# Editing a minibinder against a sigma-70 region 4 protein

The target is an RNA polymerase sigma-70 region 4 domain-containing protein from Robinsoniella.

Target sequence: MPKGGNRYVCIYKTEIWEEYEMLDKKMLEEYKVLGKEIASLKMQLADKKNQAMGCSKDKRRRVLELEKKLKHQMEECEVQKLEVEEFITDIEDVTTRMIFRYLYLENLTQKEVERKIHLDQSVISKRVTRYLKLHSMHKNT

The site is almost entirely helical. Target residues Tyr12, Ile16, Tyr20, Leu23 and Met27 form a strip of aromatic and aliphatic side chains, with Met137 nearby. Among and around them lie many acids, including Glu15, Glu19, Asp24, Glu83 and Asp90.

The binder is a 65-residue minibinder that meets this site with two helices.

Starting sequence: MSPAERRAEIARLERLIRHADVHYAIEAEILEASGGGSGAREPERILRRLRFYRRQFVRQLAALR

Folding the sequences together gives this model.
């Protein structure tokens, strides 16, 4: 780094980039679980709505508070799910974008992706890794 | 988790949030300077990523309280 570089940029690179890359990978891998969690929370919300209609005043208040927490959790899951979809949509390279869609949105195996894209596993893995490193925060700060 | 470990993790997360905020401000200035159009695409993408990372740090910090 040449003299006169931003002090925050230097400190930022060593710790922050590693953290961002870890968060990106975690976000992508959690997508399949988020769909299941949203479905579960929807069922729990319907259950609490019915329970509140049949309760005493005091119990109803507590059930309604739990309902609020469940709705908040569901909304956070929906935001996270959308963030994964936006991340993948932002990929400009068609081949790389399709690899990410197959692997993380459609949950295809590596072998299935190889067949659809006509690239072997090592090339697919390298494209994923390269994109995550190239499209973390500042590309060269 | 020990109390010392909890305090250290809180401090780490607070530092990460501060760094994300500084980076966000820098990138927001880059976006404004771009004048819109195709030159705004990359800064807008980076700003979306910074908001996501910051939300995750805040969520982790809240879990430690």
């Amino acid at each position: 780094m040449p003299k006169g570089g931003n002090r925050y940029v230097c400190i930022y690179k060593t710790e922050i980039w590693e953290e961002y890359e870890m968060l990106d990978k975690k976000m992508l891998e959690e997508y399949k679980v988020l769909g299941k969690e949203i479905a579960s929370l929807k069922m729990q919300l319907a259950d609490k709505k019915n329970q509140a209609m049949g309760c005493s005043k005091d119990k109803r208040r507590r059930v309604l508070e739990l309902e609020k927490k469940l709705k908040h959790q569901m909304e956070e899951c929906e935001v996270q799910k959308l963030e994964v979809e936006e991340f993948i949509t932002d990929i400009e390279d068609v081949t790389t974008r399709m690899i990410f869609r197959y692997l993380y949105l459609e949950n295809l195996t590596q072998k299935e992706v190889e067949r659809k894209i006509h690239l072997d596993q090592s090339v697919i893995s390298k494209r994923v890794t390269r994109y995550l490193k190239l499209h973390s925060m500042h590309k060269n700060t | 988790m020990s109390p010392a470990e909890r305090r250290a993790e809180i401090a780490r997360l607070e530092r990460l949030i501060r760094h994300a905020d500084v980076h966000y401000a820098i990138e927001a200035e880059i976006l404004e300077a771009s004048g819109g159009g195709s030159g705004a695409r990359e800064p807008e993408r980076i700003l979306r990523r910074l908001r996501f990372y910051r939300r995750q740090f805040v969520r982790q910090l809240a879990a430690l309280r």

All structures and binding outcomes here come from computational prediction, not from measurement. Each mutant is made from, and compared with, the template: the best design so far, initially the starting sequence.

## Mutant 1: R41A

With R41A present, the binder's hold on the target is predicted to loosen. Binder Arg41, in helix 2, only grazes target Glu92, and alanine makes no lasting contact. So faint a contact hardly explains the result, although losing a positive charge near an acidic target may matter.

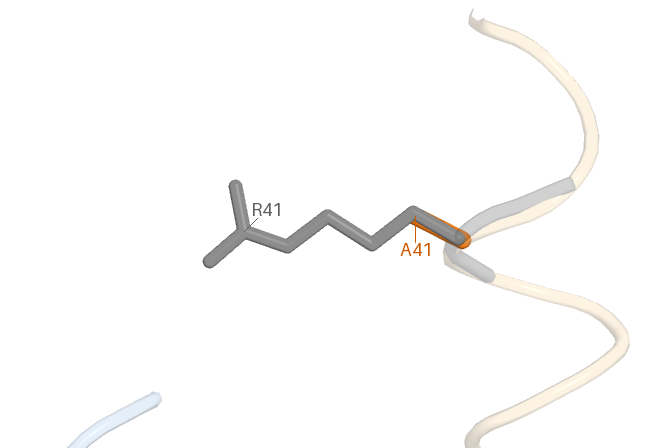
Close-up of R41A, with the old side chain gray and the new one orange; target residues, blue in the close-ups, are too distant to appear here. Dashes in these pictures mark polar contacts in a single prediction; the description keeps to bonds found in a majority of the models.

## Mutant 2: F52L

The F52L mutant's modelled engagement with the target fades. Binder Phe52, in helix 2, lies against target Leu23, Met27 and Glu83. Leucine keeps the latter two but trades Leu23 for Gln80. The nearby salt bridges also rearrange: binder Arg48 switches from target Asp90 to Glu83, which binder Arg55 releases. An aromatic ring probably spans this patch better than the smaller leucine.

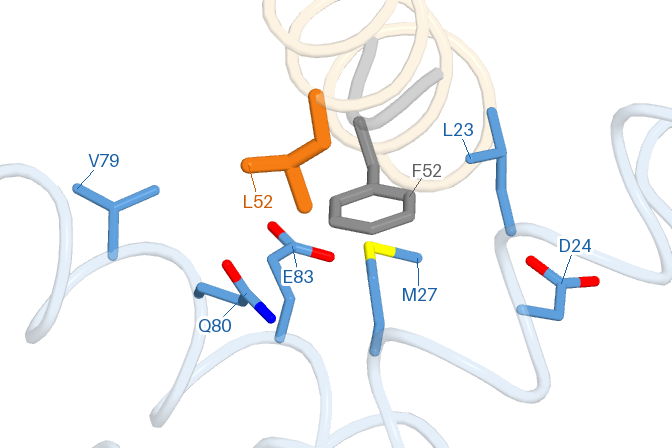
F52L with target Leu23, Met27, Gln80 and Glu83.

## Mutant 3: F57I

Predicted binding after F57I is reduced. Binder Phe57, in helix 2, rests on target Glu19, Tyr20 and Leu23. The mutant cannot be placed reliably, so its contacts are unknown. A plausible inference is that branched isoleucine lacks the reach and flat face of the ring.

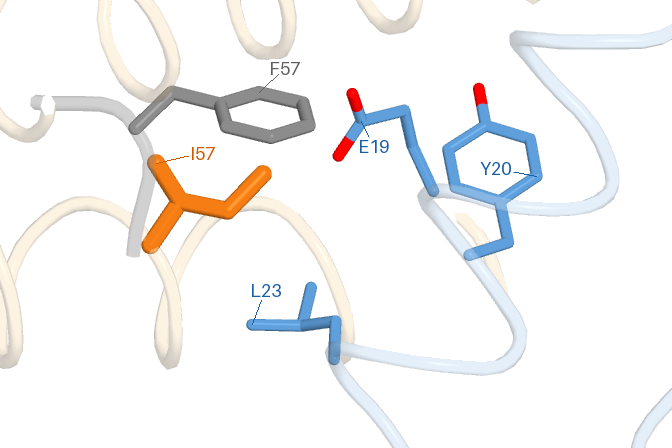
F57I with target Glu19, Tyr20 and Leu23.

## Mutant 4: L16F, Y53F and Q56N

Given L16F, Y53F and Q56N, binding is expected to be greatly diminished. In the template, Leu16 of binder helix 1 meets target Glu15, Ile16 and Glu19. In helix 2, binder Tyr53 sits among target Tyr20, Leu23, Asp24 and Met137 and hydrogen-bonds to Asp24, while binder Gln56 touches target Leu23.

The edits respectively add bulk, remove a hydroxyl and shorten a side chain. No dependable complex emerges, and the loss cannot be assigned to any one of them.

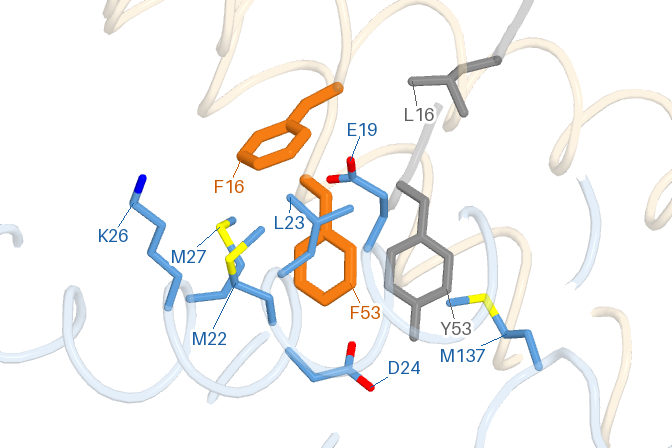
Y53F and L16F with target Glu19, Leu23, Asp24 and Met137.

## Mutant 5: R49K

For the R49K mutant, computed affinity declines. Binder Arg49, in helix 2, forms a salt bridge with target Asp24 and leans on Phe87 and Met137. Lysine retains the packing and hydrogen-bonds to the backbone of target His135, but the bridge disappears. Charge alone seems insufficient, perhaps because arginine's longer side chain and broad guanidinium group fit better.

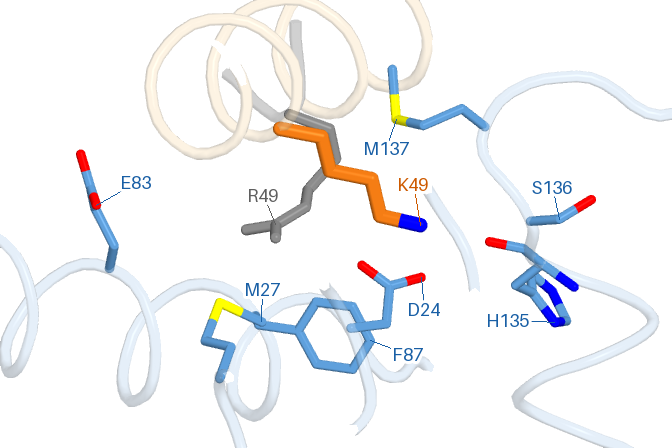
R49K with target Asp24, Phe87, His135 and Met137.

## Mutant 6: H19I, L50F and F52R

For predicted binding, the combination of H19I, L50F and F52R is highly detrimental. In the template, His19 of binder helix 1 contacts target Tyr12 and Ile16. In helix 2, binder Leu50 contacts target Met137, and binder Phe52 covers target Leu23, Met27 and Glu83.

The mutant has no well-defined placement. Crowding at Met137 or a charge over nonpolar surface could be responsible, but the edits are not separated.

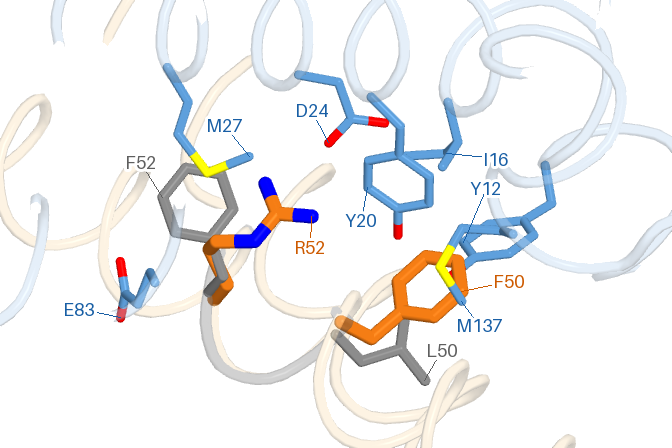
F52R and L50F, laid onto the template's pose, with target Tyr20, Met27, Glu83 and Met137.

## Mutant 7: H23F

With H23F present, the binder's hold is predicted to loosen. Binder His23, in helix 1, lies against target Trp17 and Met137. Phenylalanine meets target Tyr20 instead, the binder shifts, and binder Arg45 loses touch with target Asp90. The smaller, polar imidazole may seat the helix better than a purely hydrophobic ring. The starting design remains the template.

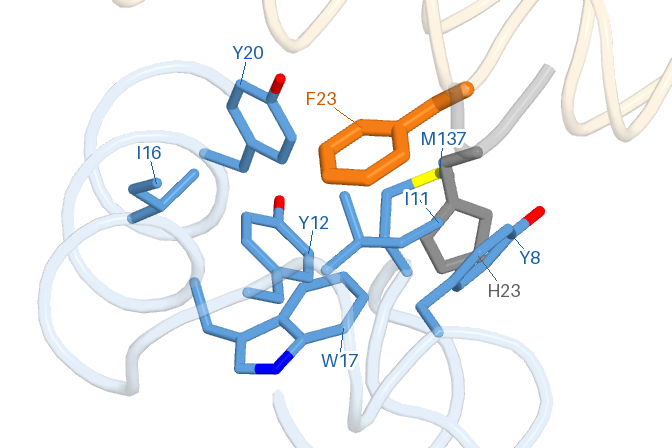
H23F with target Ile16, Trp17, Tyr20 and Met137.

## Mutant 8: H19V

The H19V mutant's modelled engagement with the target intensifies. Valine touches the same target residues as histidine, Tyr12 and Ile16. The gains appear one turn along helix 1, where binder His23 now reaches target Tyr8 and Ile16 and hydrogen-bonds to Tyr20. A compact nonpolar side chain probably suits this surface and lets its neighbour settle closer. H19V is carried into the template.

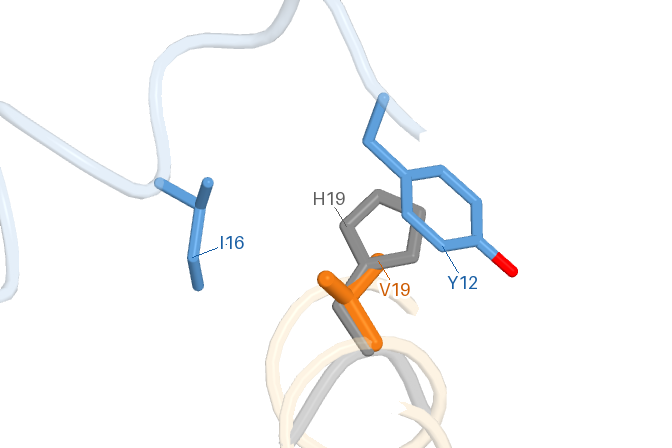
H19V with target Tyr12 and Ile16.

## Mutant 9: R49V

Predicted binding after R49V is sharply reduced. In the new template, binder Arg49 pairs with target Asp24 and rests against Met137. Valine is short and uncharged, so it presumably cannot fill that role, and the prediction finds no convincing bound arrangement.

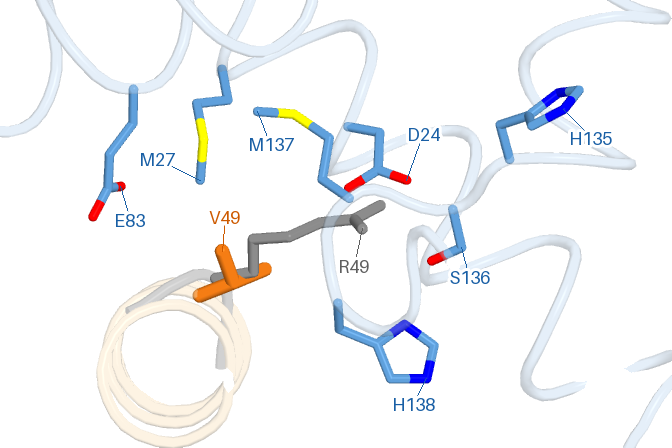
R49V with target Asp24, His135 and Met137.

## Mutant 10: R49Q

Given R49Q, binding is expected to be greatly diminished. Glutamine is longer than valine and can form hydrogen bonds, but it cannot replace the salt bridge to target Asp24. The binder's placement is again uncertain. Polarity without arginine's charge and reach appears inadequate.

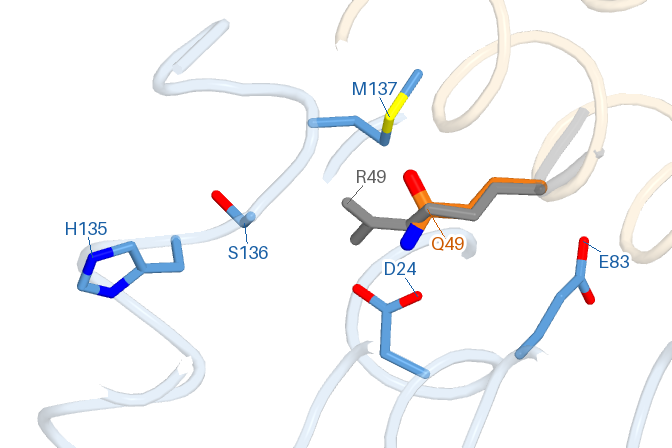
R49Q, laid onto the template's pose, with target Asp24, His135 and Met137.

## Mutant 11: R45A

For the R45A mutant, computed affinity holds roughly steady. Binder Arg45, in helix 2, only brushes target Asp90 in this template, and alanine has no consistent partner. A hydrogen bond from binder Glu27 to target Tyr8 also goes. Neither interaction seems to contribute much, and the template keeps its arginine.

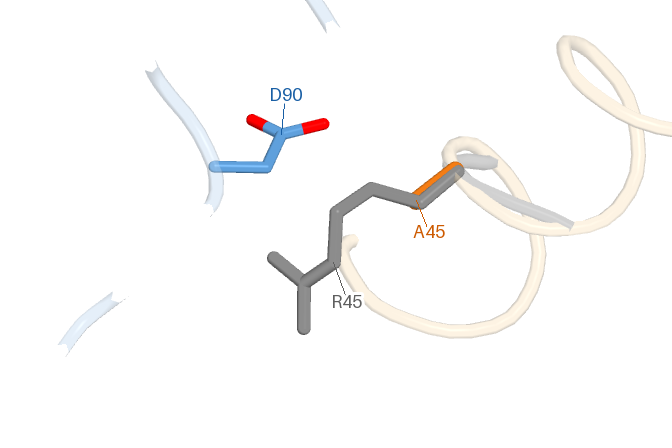
R45A with target Asp90.

## Mutant 12: Y53K

For predicted binding, Y53K is highly detrimental. Binder Tyr53 fits among target Tyr20, Leu23, Asp24 and Met137, with a hydrogen bond to Asp24. Lysine could in principle pair with that acid, yet no reliable complex results. A flexible, charged chain is probably a poor substitute for a ring in these largely hydrophobic surroundings.

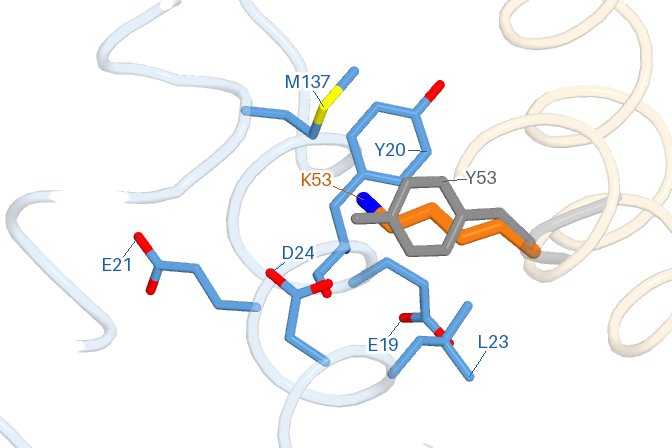
Y53K, laid onto the template's pose, with target Tyr20, Leu23, Asp24 and Met137.

## Mutant 13: E42R

With E42R present, the binder's hold is predicted to tighten. Binder Glu42, in helix 2, scarcely reaches target Asn140, whereas arginine hydrogen-bonds to that residue's backbone. Meanwhile, binder Arg49 loses its contact with target Met137. The gain may come from the new bond, from removing a negative charge near an acidic site, or from both. E42R joins H19V in the template.

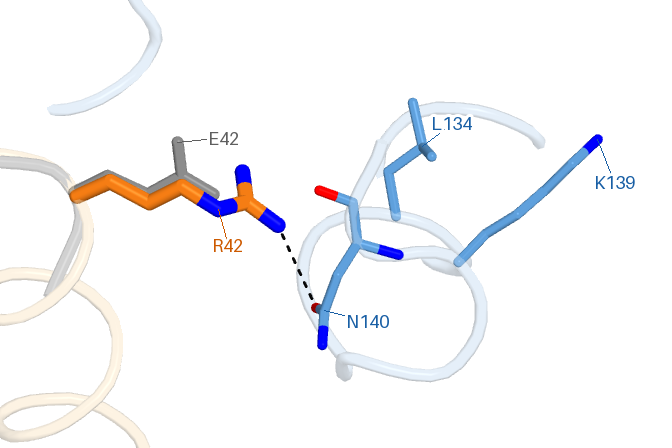
E42R with target Leu134, Lys139 and Asn140.

## Mutant 14: R49Q

On the updated template, the R49Q mutant's modelled engagement fades markedly. This time the contacts can be read. Binder Arg49 bridges to target Asp24 and lies against Phe87, while glutamine instead touches and hydrogen-bonds to target His135. Binder Phe52 gains contact with target Glu83, but binder Arg12 loses its salt bridge to target Glu15. The new contacts apparently do not compensate for the lost ones.

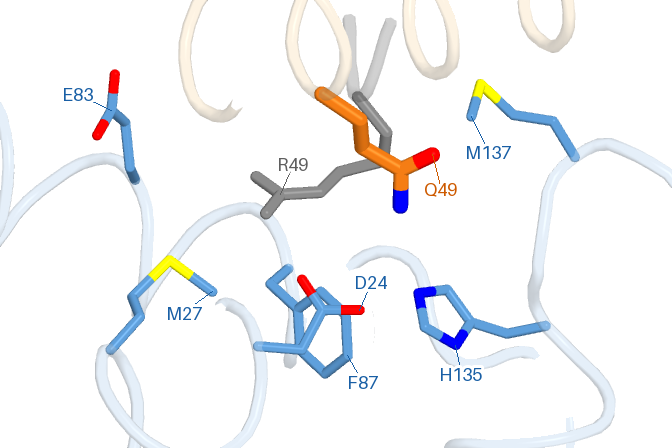
R49Q with target Asp24, Phe87 and His135.

## Mutant 15: Q56I

Predicted binding after Q56I is sharply reduced. Both side chains touch target Leu23, so the differences lie elsewhere. Binder Arg12, Leu16 and Phe52 lose their respective contacts with target Glu15, Ile16 and Leu23. Binder Arg41, Arg49 and Phe52 gain contacts with target Glu92, Met137 and Glu83. Isoleucine branches close to the backbone and may disturb how the helices lie along the hydrophobic strip.

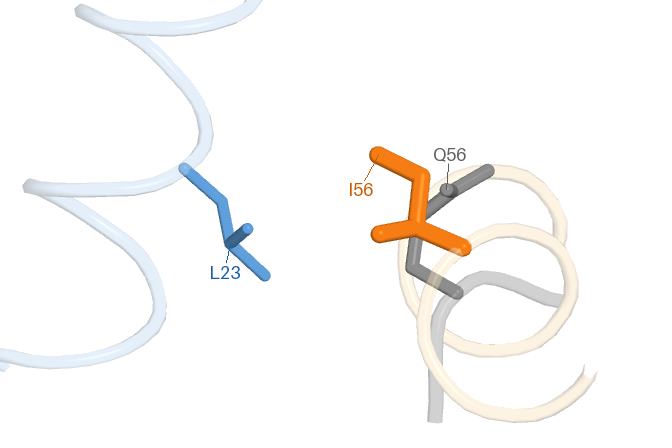
Q56I with target Leu23.

## Mutant 16: F57V

Given F57V, binding is expected to be greatly diminished. Binder Phe57 covers target Ile16, Glu19, Tyr20 and Leu23 in this template, and the valine mutant cannot be positioned with confidence. Together with F57I, this suggests that smaller branched side chains cannot fill the space the ring occupies.

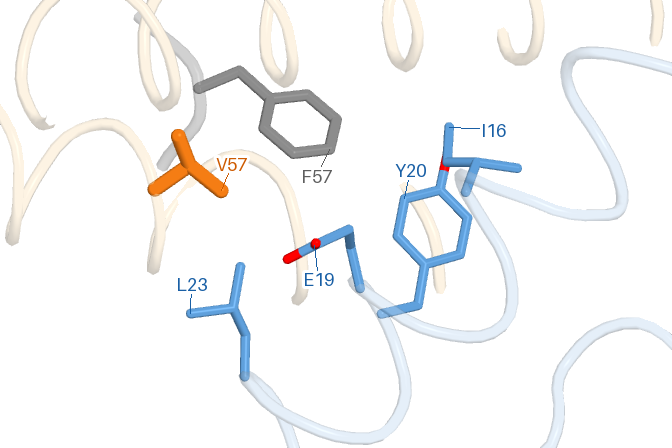
F57V with target Ile16, Glu19, Tyr20 and Leu23.

## Mutant 17: R15M

For the R15M mutant, computed affinity holds about steady. Binder Arg15, in helix 1, pairs with target Glu15 in the starting design but rests on Tyr12 in the current template. Methionine preserves that packing, which suggests that a long side chain serves here with or without a charge. The edit is not carried forward.

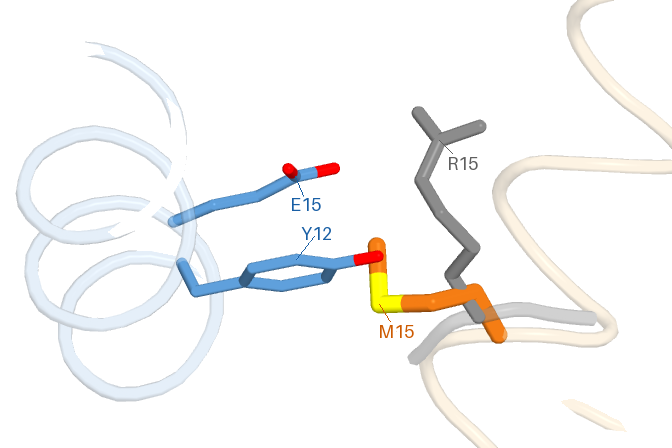
R15M with target Tyr12 and Glu15.

## Mutant 18: H23L, R49L and F57L

For predicted binding, the combination of H23L, R49L and F57L is highly detrimental. The binder adopts a different pose. Its new Leu23 contacts target Ile16, Glu19, Tyr20 and Leu23, without histidine's hydrogen bond to Tyr20. Binder position 49 leaves target Asp24 and Phe87 for Leu23 and Met27, and binder Leu57 has no stable contact.

No single edit can be blamed, but hydrophobic contact alone does not seem to preserve the binder's alignment on the target.

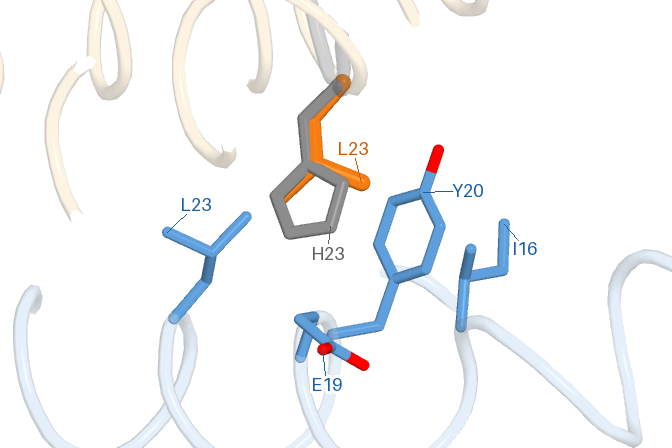
H23L with target Ile16, Glu19, Tyr20 and Leu23.

## Mutant 19: R42G, R48F and F52Y

With R42G, R48F and F52Y present, all in helix 2, the binder's hold is predicted to tighten. Binder Gly42 gives up the hydrogen bond to target Asn140. Binder Phe48 exchanges arginine's salt bridge with target Asp90 for packing against Met27, Val79, Gln80 and Glu83. Binder Tyr52 keeps the ring on target Leu23 and Met27, extends to Glu30 and Gln80, and hydrogen-bonds to Glu30 and the backbone of Met27.

The pose shifts. Binder Arg41 now forms salt bridges with target Glu83 and Glu86, and binder Arg45 with target Asp90, while binder Arg49 loses its bridge to target Asp24. Broader aromatic packing and the new polar contacts plausibly outweigh the losses, though no edit can be credited alone. All three are carried forward.

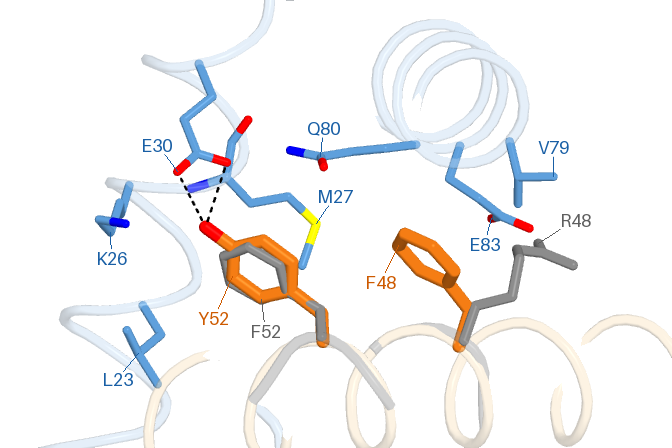
F52Y and R48F with target Leu23, Met27, Glu30, Val79, Gln80 and Glu83.

## The resulting design

The best design overall is mutant 19, which differs from the start by H19V, E42G, R48F and F52Y. Its predicted binding is far better than that of the starting design, and its interface is modelled with confidence.

Final sequence: MSPAERRAEIARLERLIRVADVHYAIEAEILEASGGGSGARGPERILFRLRYYRRQFVRQLAALR

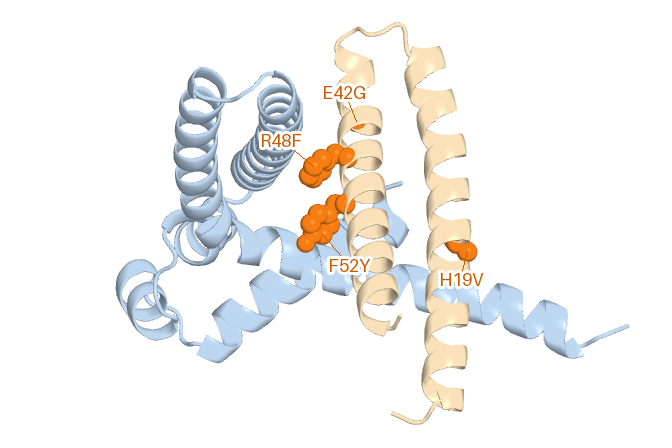
The whole final complex, with the target pale blue, the binder pale orange and the side chains that differ from the start as orange spheres.

## What this target wants from a binder

The predictions favor an aromatic face on binder helix 2. Binder Phe57 covers target Ile16, Tyr20 and Leu23, and binder Tyr53 combines packing with a hydrogen bond to target Asp24. Binder Phe48 and Tyr52 extend this face over target Met27, although their support comes from a combined edit.

They also favor arginine at binder position 49, where every replacement tried fares worse, even lysine. Its bridge to target Asp24 may be only part of the reason, since in the final design it contacts target His135 and Met137 instead. On binder helix 1, the preferred residues are a compact valine at 19 and a hydrogen-bonding histidine at 23.

Around this core, binder Arg12, Arg41 and Arg45 pair with target acids. Not every charge appears necessary: positions 15 and 45 tolerate neutral replacements in the templates tested, and position 42 carries arginine or glycine in the improved designs that drop its glutamate.

The predictions argue against smaller aliphatic residues at binder positions 52 and 57, lysine at 53, phenylalanine at 23, alanine at 41 and isoleucine in place of Gln56. Added hydrophobicity appears to help only where the side chain's shape fits the target surface.